# Shaping a nanobody interface against a DUF4351 protein

The target was a DUF4351 domain-containing protein from Nostocaceae.

Target sequence: MHIVTNWMEEGIEQGRRQGFELGINRGIEREKKLIVHLIKKKLGTIDAELETQIISLNLNVVERLAEATFDFSTVEDLRNWLDNL

Starting nanobody, numbered sequentially rather than by an antibody scheme: QVQLVESGGGLVQAGGSLRLSCAASGSISGIINMGWYRQAPGKQRELVATIWNFGKIFYADSVKGRFTISRDNAKNTVYLQMNSLKPEDTAVYYCRHLKNTDDDAVGYWGQGTQVTVSS

Folding the sequences together gives this model.
């Protein structure tokens, strides 16, 4: 068995793993951007700090926020929800 | 668990300066945002300044140019330098840190420190 002959396979698998992780992260960021867009359609303009907070949270939290947004009437409802995390 | 300890509040005359400190301890890995909020009597709590783990800083328009947020990573401490203070800055100031966990996010709040600006 030749350990040297396997280094190329290890490099390819590491590259494949990194590409899969990048693809997942792009999908997560795209879903968050869609959720932010939908929130803006319901509530109007939200400030940059609020938007930054939403996109920086874990996706699970952003999905819970998306569900909660059905019950929001104002941007203050959004801010209160985020402040009570 | 994250514990936040605020200090530096007090009484100061208009035009004066104060520096607030917020020391964090406990499970501080995963904190993504550190900041200051304030609440004046009869008003809703409002954002004053935040700093993100990737370095971006936000200020409320009312404090831009007068307040500076900074951090000392070695001491796990975030600061708010407040210059050119006005009576309108009178409030209880709260430190807040936001932490991502594996499948959740948690906000931690300090107990608050009173800032009173007299004319």
């Amino acid at each position: 068995m030749h350990i040297v002959t396997n280094w190329m396979e290890e490099g390819i698998e590491q590259g494949r793993r990194q590409g899969f992780e990048l693809g997942i992260n792009r999908g997560i960021e795209r879903e968050k951007k869609l959720i932010v867009h939908l929130i803006k359609k319901k509530l109007g303009t939200i400030d940059a700090e609020l938007e930054t907070q939403i996109i920086s949270l874990n996706l699970n939290v952003v999905e819970r926020l998306a569900e909660a947004t059905f019950d929001f009437s104002t941007v203050e409802d959004l801010r209160n929800w985020l402040d009570n995390l | 668990q994250v514990q936040l300890v605020e200090s530096g509040g007090g009484l100061v005359q208009a035009g004066g300066s104060l520096r607030l400190s917020c020391a964090a301890s406990g499970s501080i890995s995963g904190i993504i945002n550190m900041g200051w909020y304030r609440q004046a009597p009869g008003k809703q709590r409002e954002l004053v300044a935040t700093i993100w783990n990737f370095g971006k800083i936000f200020y409320a328009d009312s404090v831009k140019g007068r307040f500076t947020i900074s951090r000392d990573n070695a001491k796990n401490t975030v600061y708010l330098q407040m210059n050119s203070l006005k009576p309108e800055d009178t409030a209880v100031y709260y430190c807040r840190h936001l932490k991502n966990t594996d499948d959740d996010a948690v906000g931690y709040w300090g107990q608050g420190t009173q800032v009173t600006v007299s004319s």

Every structure and effect described here was predicted, and none rests on a binding measurement.

## CDR1 and the base of CDR3

The first step, N33L, left predicted affinity essentially unchanged. The binder's N33, in CDR1, had no consistent partner, and leucine only grazed target Q53, apparently too lightly to matter. The starting design remained the baseline, the best design so far, against which each new swap was judged.

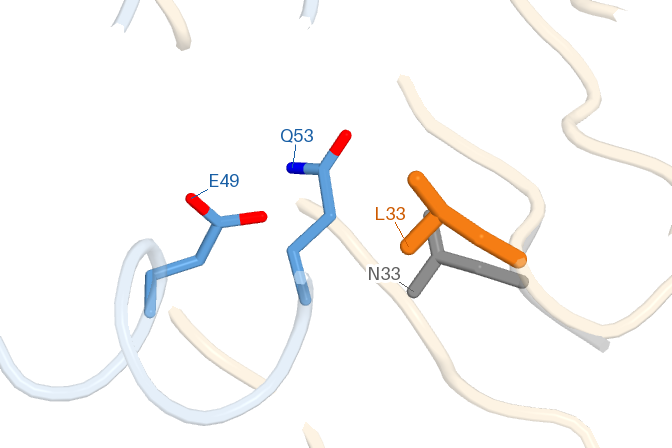
N33L beside target E49 and Q53, with the old side chain in gray, the new one in orange and target residues in blue. Each close-up shows one of several predicted models, with close polar atoms joined by dashes; the description keeps to bonds found in a majority of the models.

With I28L, also in CDR1, computed binding held level. Neither isomer made steady contact with the target, so moving the branch point of the side chain had little to act on. The swap was not kept.

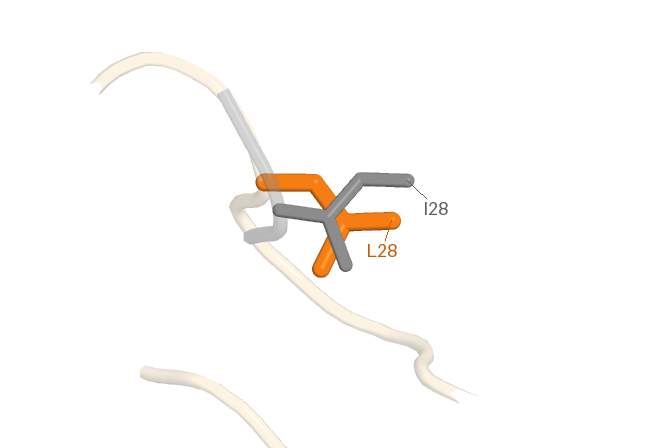
I28L, with no target residue near enough to be drawn.

R96T made predicted affinity fall sharply. From the base of CDR3, the binder's arginine had hydrogen-bonded to target Q53 and the backbone of L82 while resting against D83. Threonine is probably too short to span that distance, and the variant could not be placed reliably on the target.

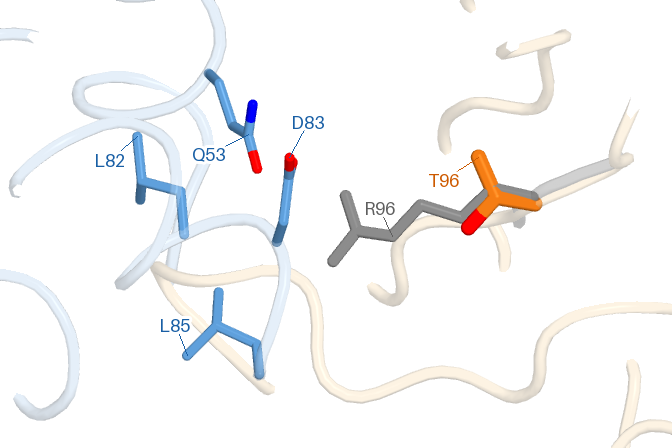
R96T superimposed on the baseline pose, near target Q53, L82, D83 and L85.

## The CDR2 face and neighboring loops

The modelled interaction got weaker with W52L. The binder's W52, in CDR2, had lain across T52, Q53 and S56 on a target helix. The leucine variant had no dependable binding arrangement, suggesting that a branched aliphatic group was a poor substitute for a flat ring on this surface.

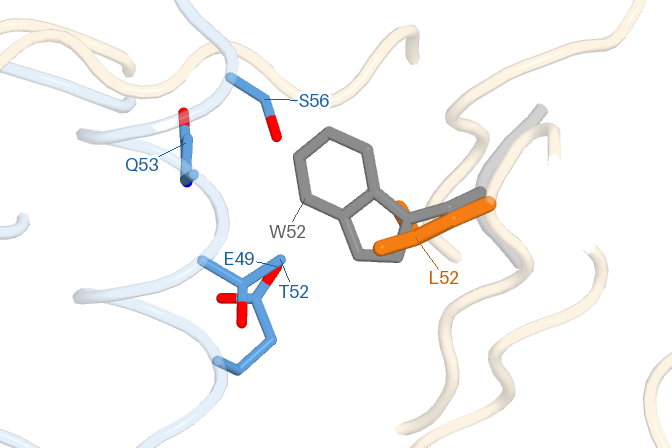
W52L overlaid on the baseline pose, with target E49, T52, Q53 and S56.

Next came F58Y/D102Y, and computed binding went down. The binder's F58, in CDR2, had covered target A48, E49 and T52, while its D102, in CDR3, had made a main-chain hydrogen bond to target N58. An added hydroxyl on the ring or added bulk in the loop could have been responsible, but the variant's placement was uncertain and the two effects could not be separated.

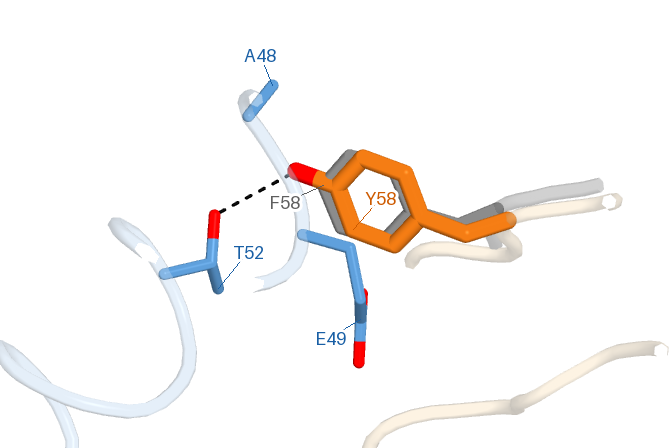
F58Y beside target A48, E49 and T52.

W52K/F58Y was computed to be strongly unfavorable. It altered both binder rings that had covered the target helix from A48 to S56, and no convincing complex emerged. Lysine might seem a good match for nearby target E49, but it is flexible and lacks a broad packing face. Its share of the loss was not isolated.

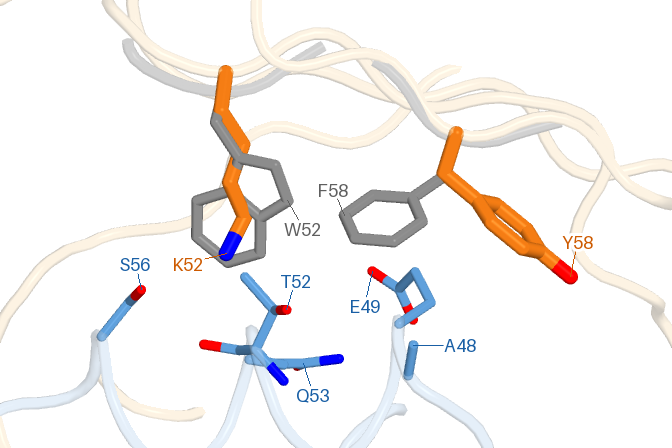
W52K/F58Y laid onto the baseline pose, along target A48, E49, T52, Q53 and S56.

## Along CDR1

Predicted affinity rose with N33L/M34R, which became the new baseline. The binder's L33 only brushed target E49, and position 34 had no steady target contact as either methionine or arginine. Because N33L alone had been neutral, the gain appeared to require M34R, by itself or together with the leucine. The contacts did not reveal why.

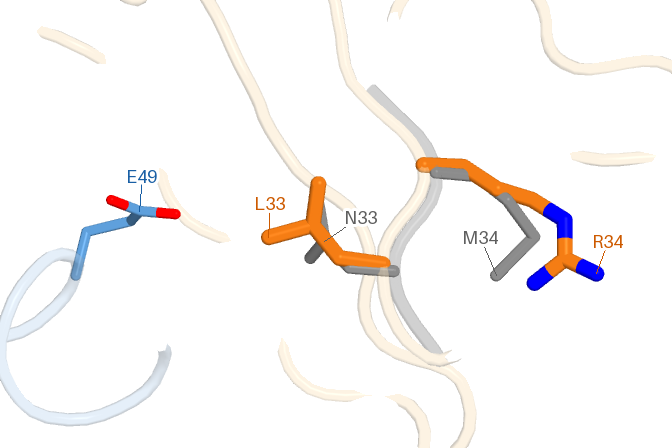
N33L/M34R, shown with target E49.

Repeated on this baseline, I28L again made no appreciable difference to the modelled interaction. Binder position 28 still had no lasting partner with either side chain, and isoleucine stayed.

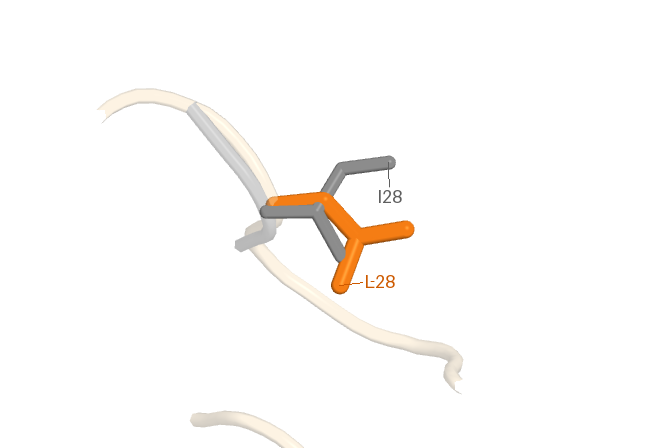
The I28L swap, with no target residue within drawing range.

## CDR3 and the target's C-terminus

The modelled interface deteriorated badly with L33Y/R96K. In the baseline, the binder's R96 combined its hydrogen bonds to target Q53 and L82 with a salt bridge to D83, whereas binder L33 merely skimmed target E49. Lysine keeps the charge but lacks arginine's planar array of hydrogen-bond donors. That could explain why the variant found no well-defined position, although the bulkier tyrosine may also have contributed.

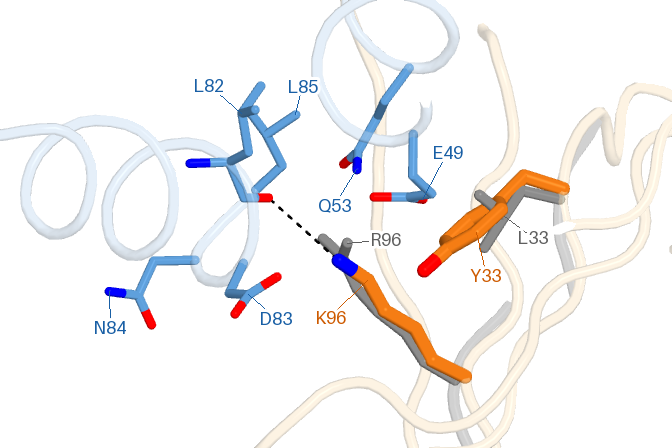
L33Y/R96K among target E49, Q53 and L82 through L85.

R96F/V106I likewise sent computed binding far down. Phenylalanine could supply neither the hydrogen bonds nor the salt bridge of the binder's arginine, while binder V106 had only a glancing contact with target L85. Losing arginine was therefore the likelier cause, in line with R96T, but there was no trustworthy complex to inspect.

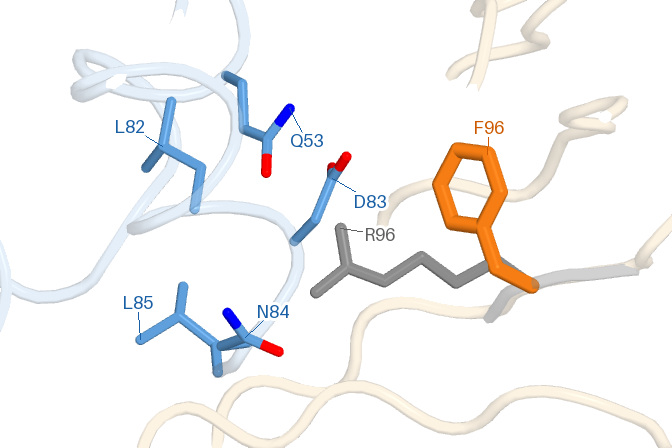
R96F placed on the baseline pose, near target Q53 and L82 through L85.

A105V was computed to be highly unfavorable. The binder's alanine, in CDR3, had sat just within reach of target L57, V61 and L85. Such hydrophobic neighbors might seem to invite a larger group, yet the valine variant could not be positioned with confidence. The loop may have had no room for a branched residue.

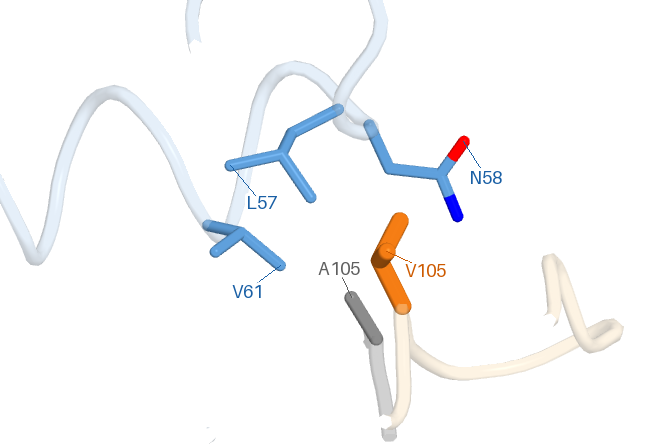
A105V superimposed on the baseline pose, beside target L57, N58 and V61.

## The target surface from A48 to R64

With W52F, the modelled interaction got much stronger. The binder's tryptophan had contacted target T52, Q53 and S56, whereas phenylalanine settled against E49, T52 and Q53. New packing also appeared nearby: binder I32 met target L57, binder L33 met target Q53, and binder T50 met target E49.

The smaller ring plausibly let CDR1 and CDR2 sit closer to the target while preserving the flat face that leucine and lysine had lacked. W52F joined N33L/M34R in the baseline.

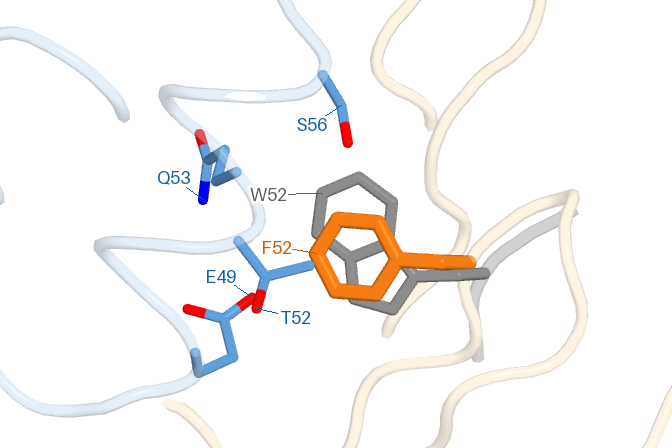
W52F against target E49, T52, Q53 and S56.

Predicted affinity fell after T101I/D104E in CDR3. Both original binder residues had hydrogen-bonded through their backbones to target N58, and both bonds disappeared, as did the packing of binder L98 against target L57. Glutamate kept the salt bridge that aspartate had made with target R64. Preserving the charge pair thus seemed insufficient when the fit of the loop changed, though either swap could have caused that change.

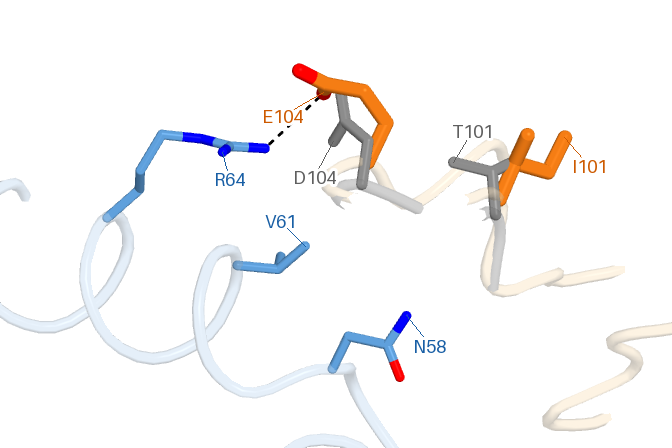
T101I/D104E near target N58, V61 and R64.

In the next step, F54W/F58L, computed binding went down steeply. At binder position 54 in CDR2, tryptophan retained the contact with target T52 and added S56. At binder position 58, leucine held on to target A48 and E49 but lost T52. Crowding by the larger ring, poorer coverage by leucine, or both could account for the result.

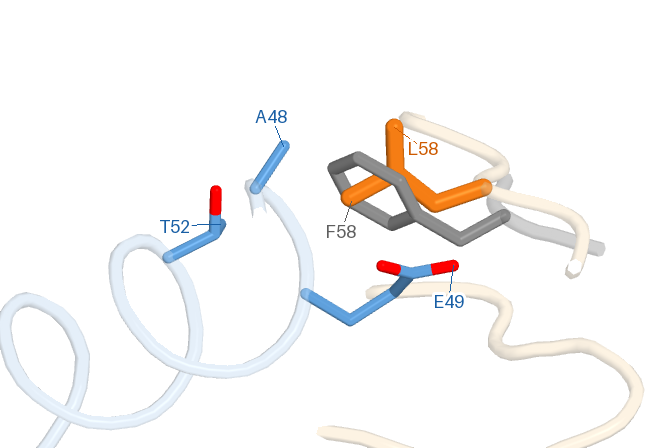
F58L beside target A48, E49 and T52.

## Around target L57 and L85

A105V was tried again, now with F52 in place, and the modelled interface deteriorated severely. The binder's alanine had rested on target V61, and valine reached L57 and L85 as well. However, binder L98 and N100 both lost their packing against target L57. Valine seemed to act as a wedge, gaining contacts at the expense of its neighbors.

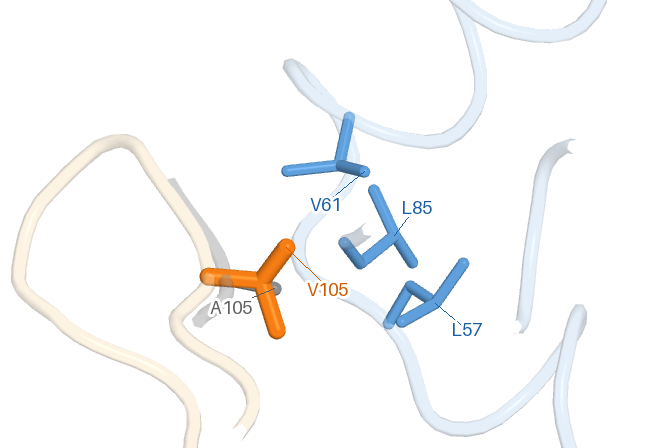
A105V among target L57, V61 and L85.

I32V, in CDR1, was computed to be roughly neutral. The shorter binder side chain kept target S56 but no longer reached L57, while binder F52 picked up a contact with target S56. The loss and gain may have offset each other, and the baseline retained isoleucine.

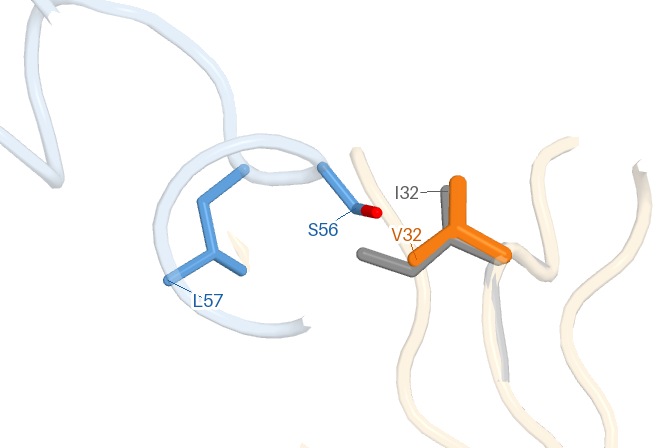
I32V next to target S56 and L57.

A large fall in predicted affinity followed I32A/G107P. Alanine at binder position 32 lost target L57 and scarcely reached S56. In CDR3, proline lay against target N84 and L85, but glycine's backbone-to-backbone hydrogen bond with L85 was gone, consistent with proline's rigid ring and missing amide hydrogen.

The disturbance extended further. Binder R96 gained a hydrogen bond to target Q53 but lost its bond and packing with D83, and binder L98 parted from target L85. This pattern pointed toward the proline, although I32A could have shared the blame.

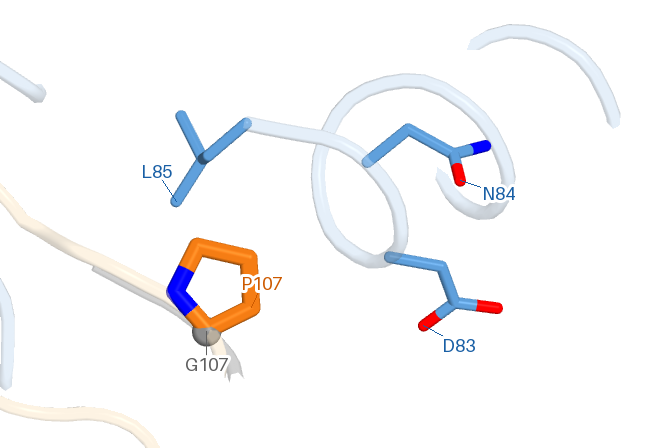
G107P beside target D83, N84 and L85.

## The edges of CDR1 and CDR2

Computed binding went up with I28L/F54N, and both swaps were kept. Binder position 28 remained out of steady contact, while asparagine at position 54 gave up phenylalanine's packing against target T52. Since I28L had been neutral on earlier baselines, F54N was the likelier contributor, though it was never tried alone. A small polar residue may suit this edge better than a ring, but no new contact explained the gain.

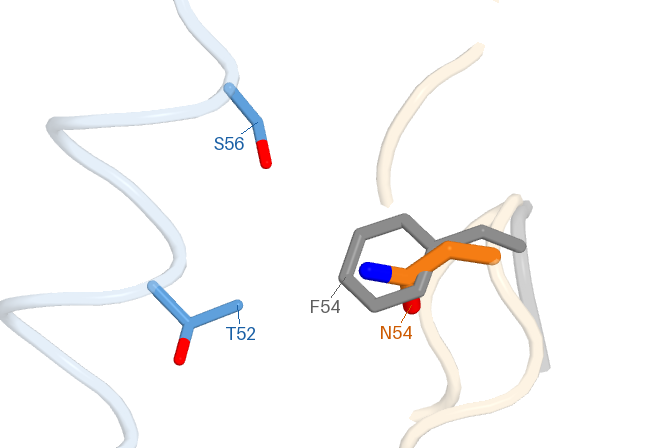
F54N, shown with target T52 and S56.

## The interface as a whole

The best design overall carried I28L/N33L/M34R/W52F/F54N. Its predicted affinity was far above that of the starting nanobody, and its interface was modelled with confidence.

Final sequence: QVQLVESGGGLVQAGGSLRLSCAASGSLSGIILRGWYRQAPGKQRELVATIFNNGKIFYADSVKGRFTISRDNAKNTVYLQMNSLKPEDTAVYYCRHLKNTDDDAVGYWGQGTQVTVSS

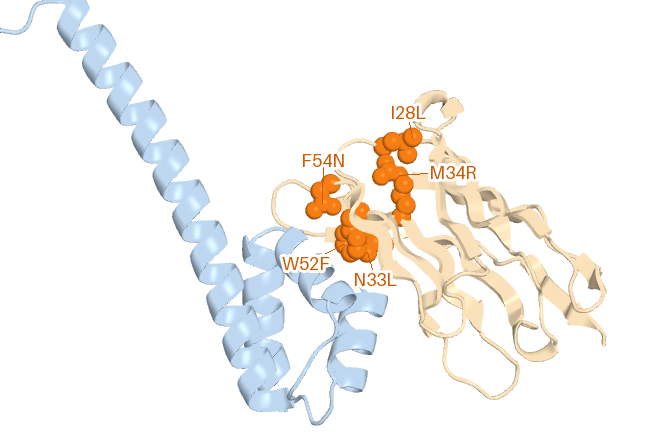
The whole final complex, with the target in pale blue, the binder in pale orange and side chains that differ from the start as orange spheres.

Along the target helix from A48 to S56, the predictions favored compact aromatic rings at binder positions 52 and 58. At 52, phenylalanine surpassed tryptophan, which surpassed leucine. The case for F58 was less direct, since it was only replaced in paired swaps. Binder I32, L33, L47 and T50 completed this face, with valine tolerated at 32. Arginine at 34 and asparagine at 54 accompanied gains without steady target contacts of their own.

In CDR3, the predictions favored arginine at binder position 96, hydrogen-bonding to the backbone of target L82 and D83, and small residues at 105 and 107: alanine against target V61 and glycine bonding to target L85. They also favored leaving the intervening loop intact, with binder L98 on target L57, binder N100, T101, D102 and D104 bonding to target N58, and binder D104 paired with target R64.

The changes to avoid, by these predictions, were replacing the binder's R96, removing the ring at 52, enlarging A105 to valine, and disturbing the backbone hydrogen bonds of CDR3, even where a new side chain touched more of the target.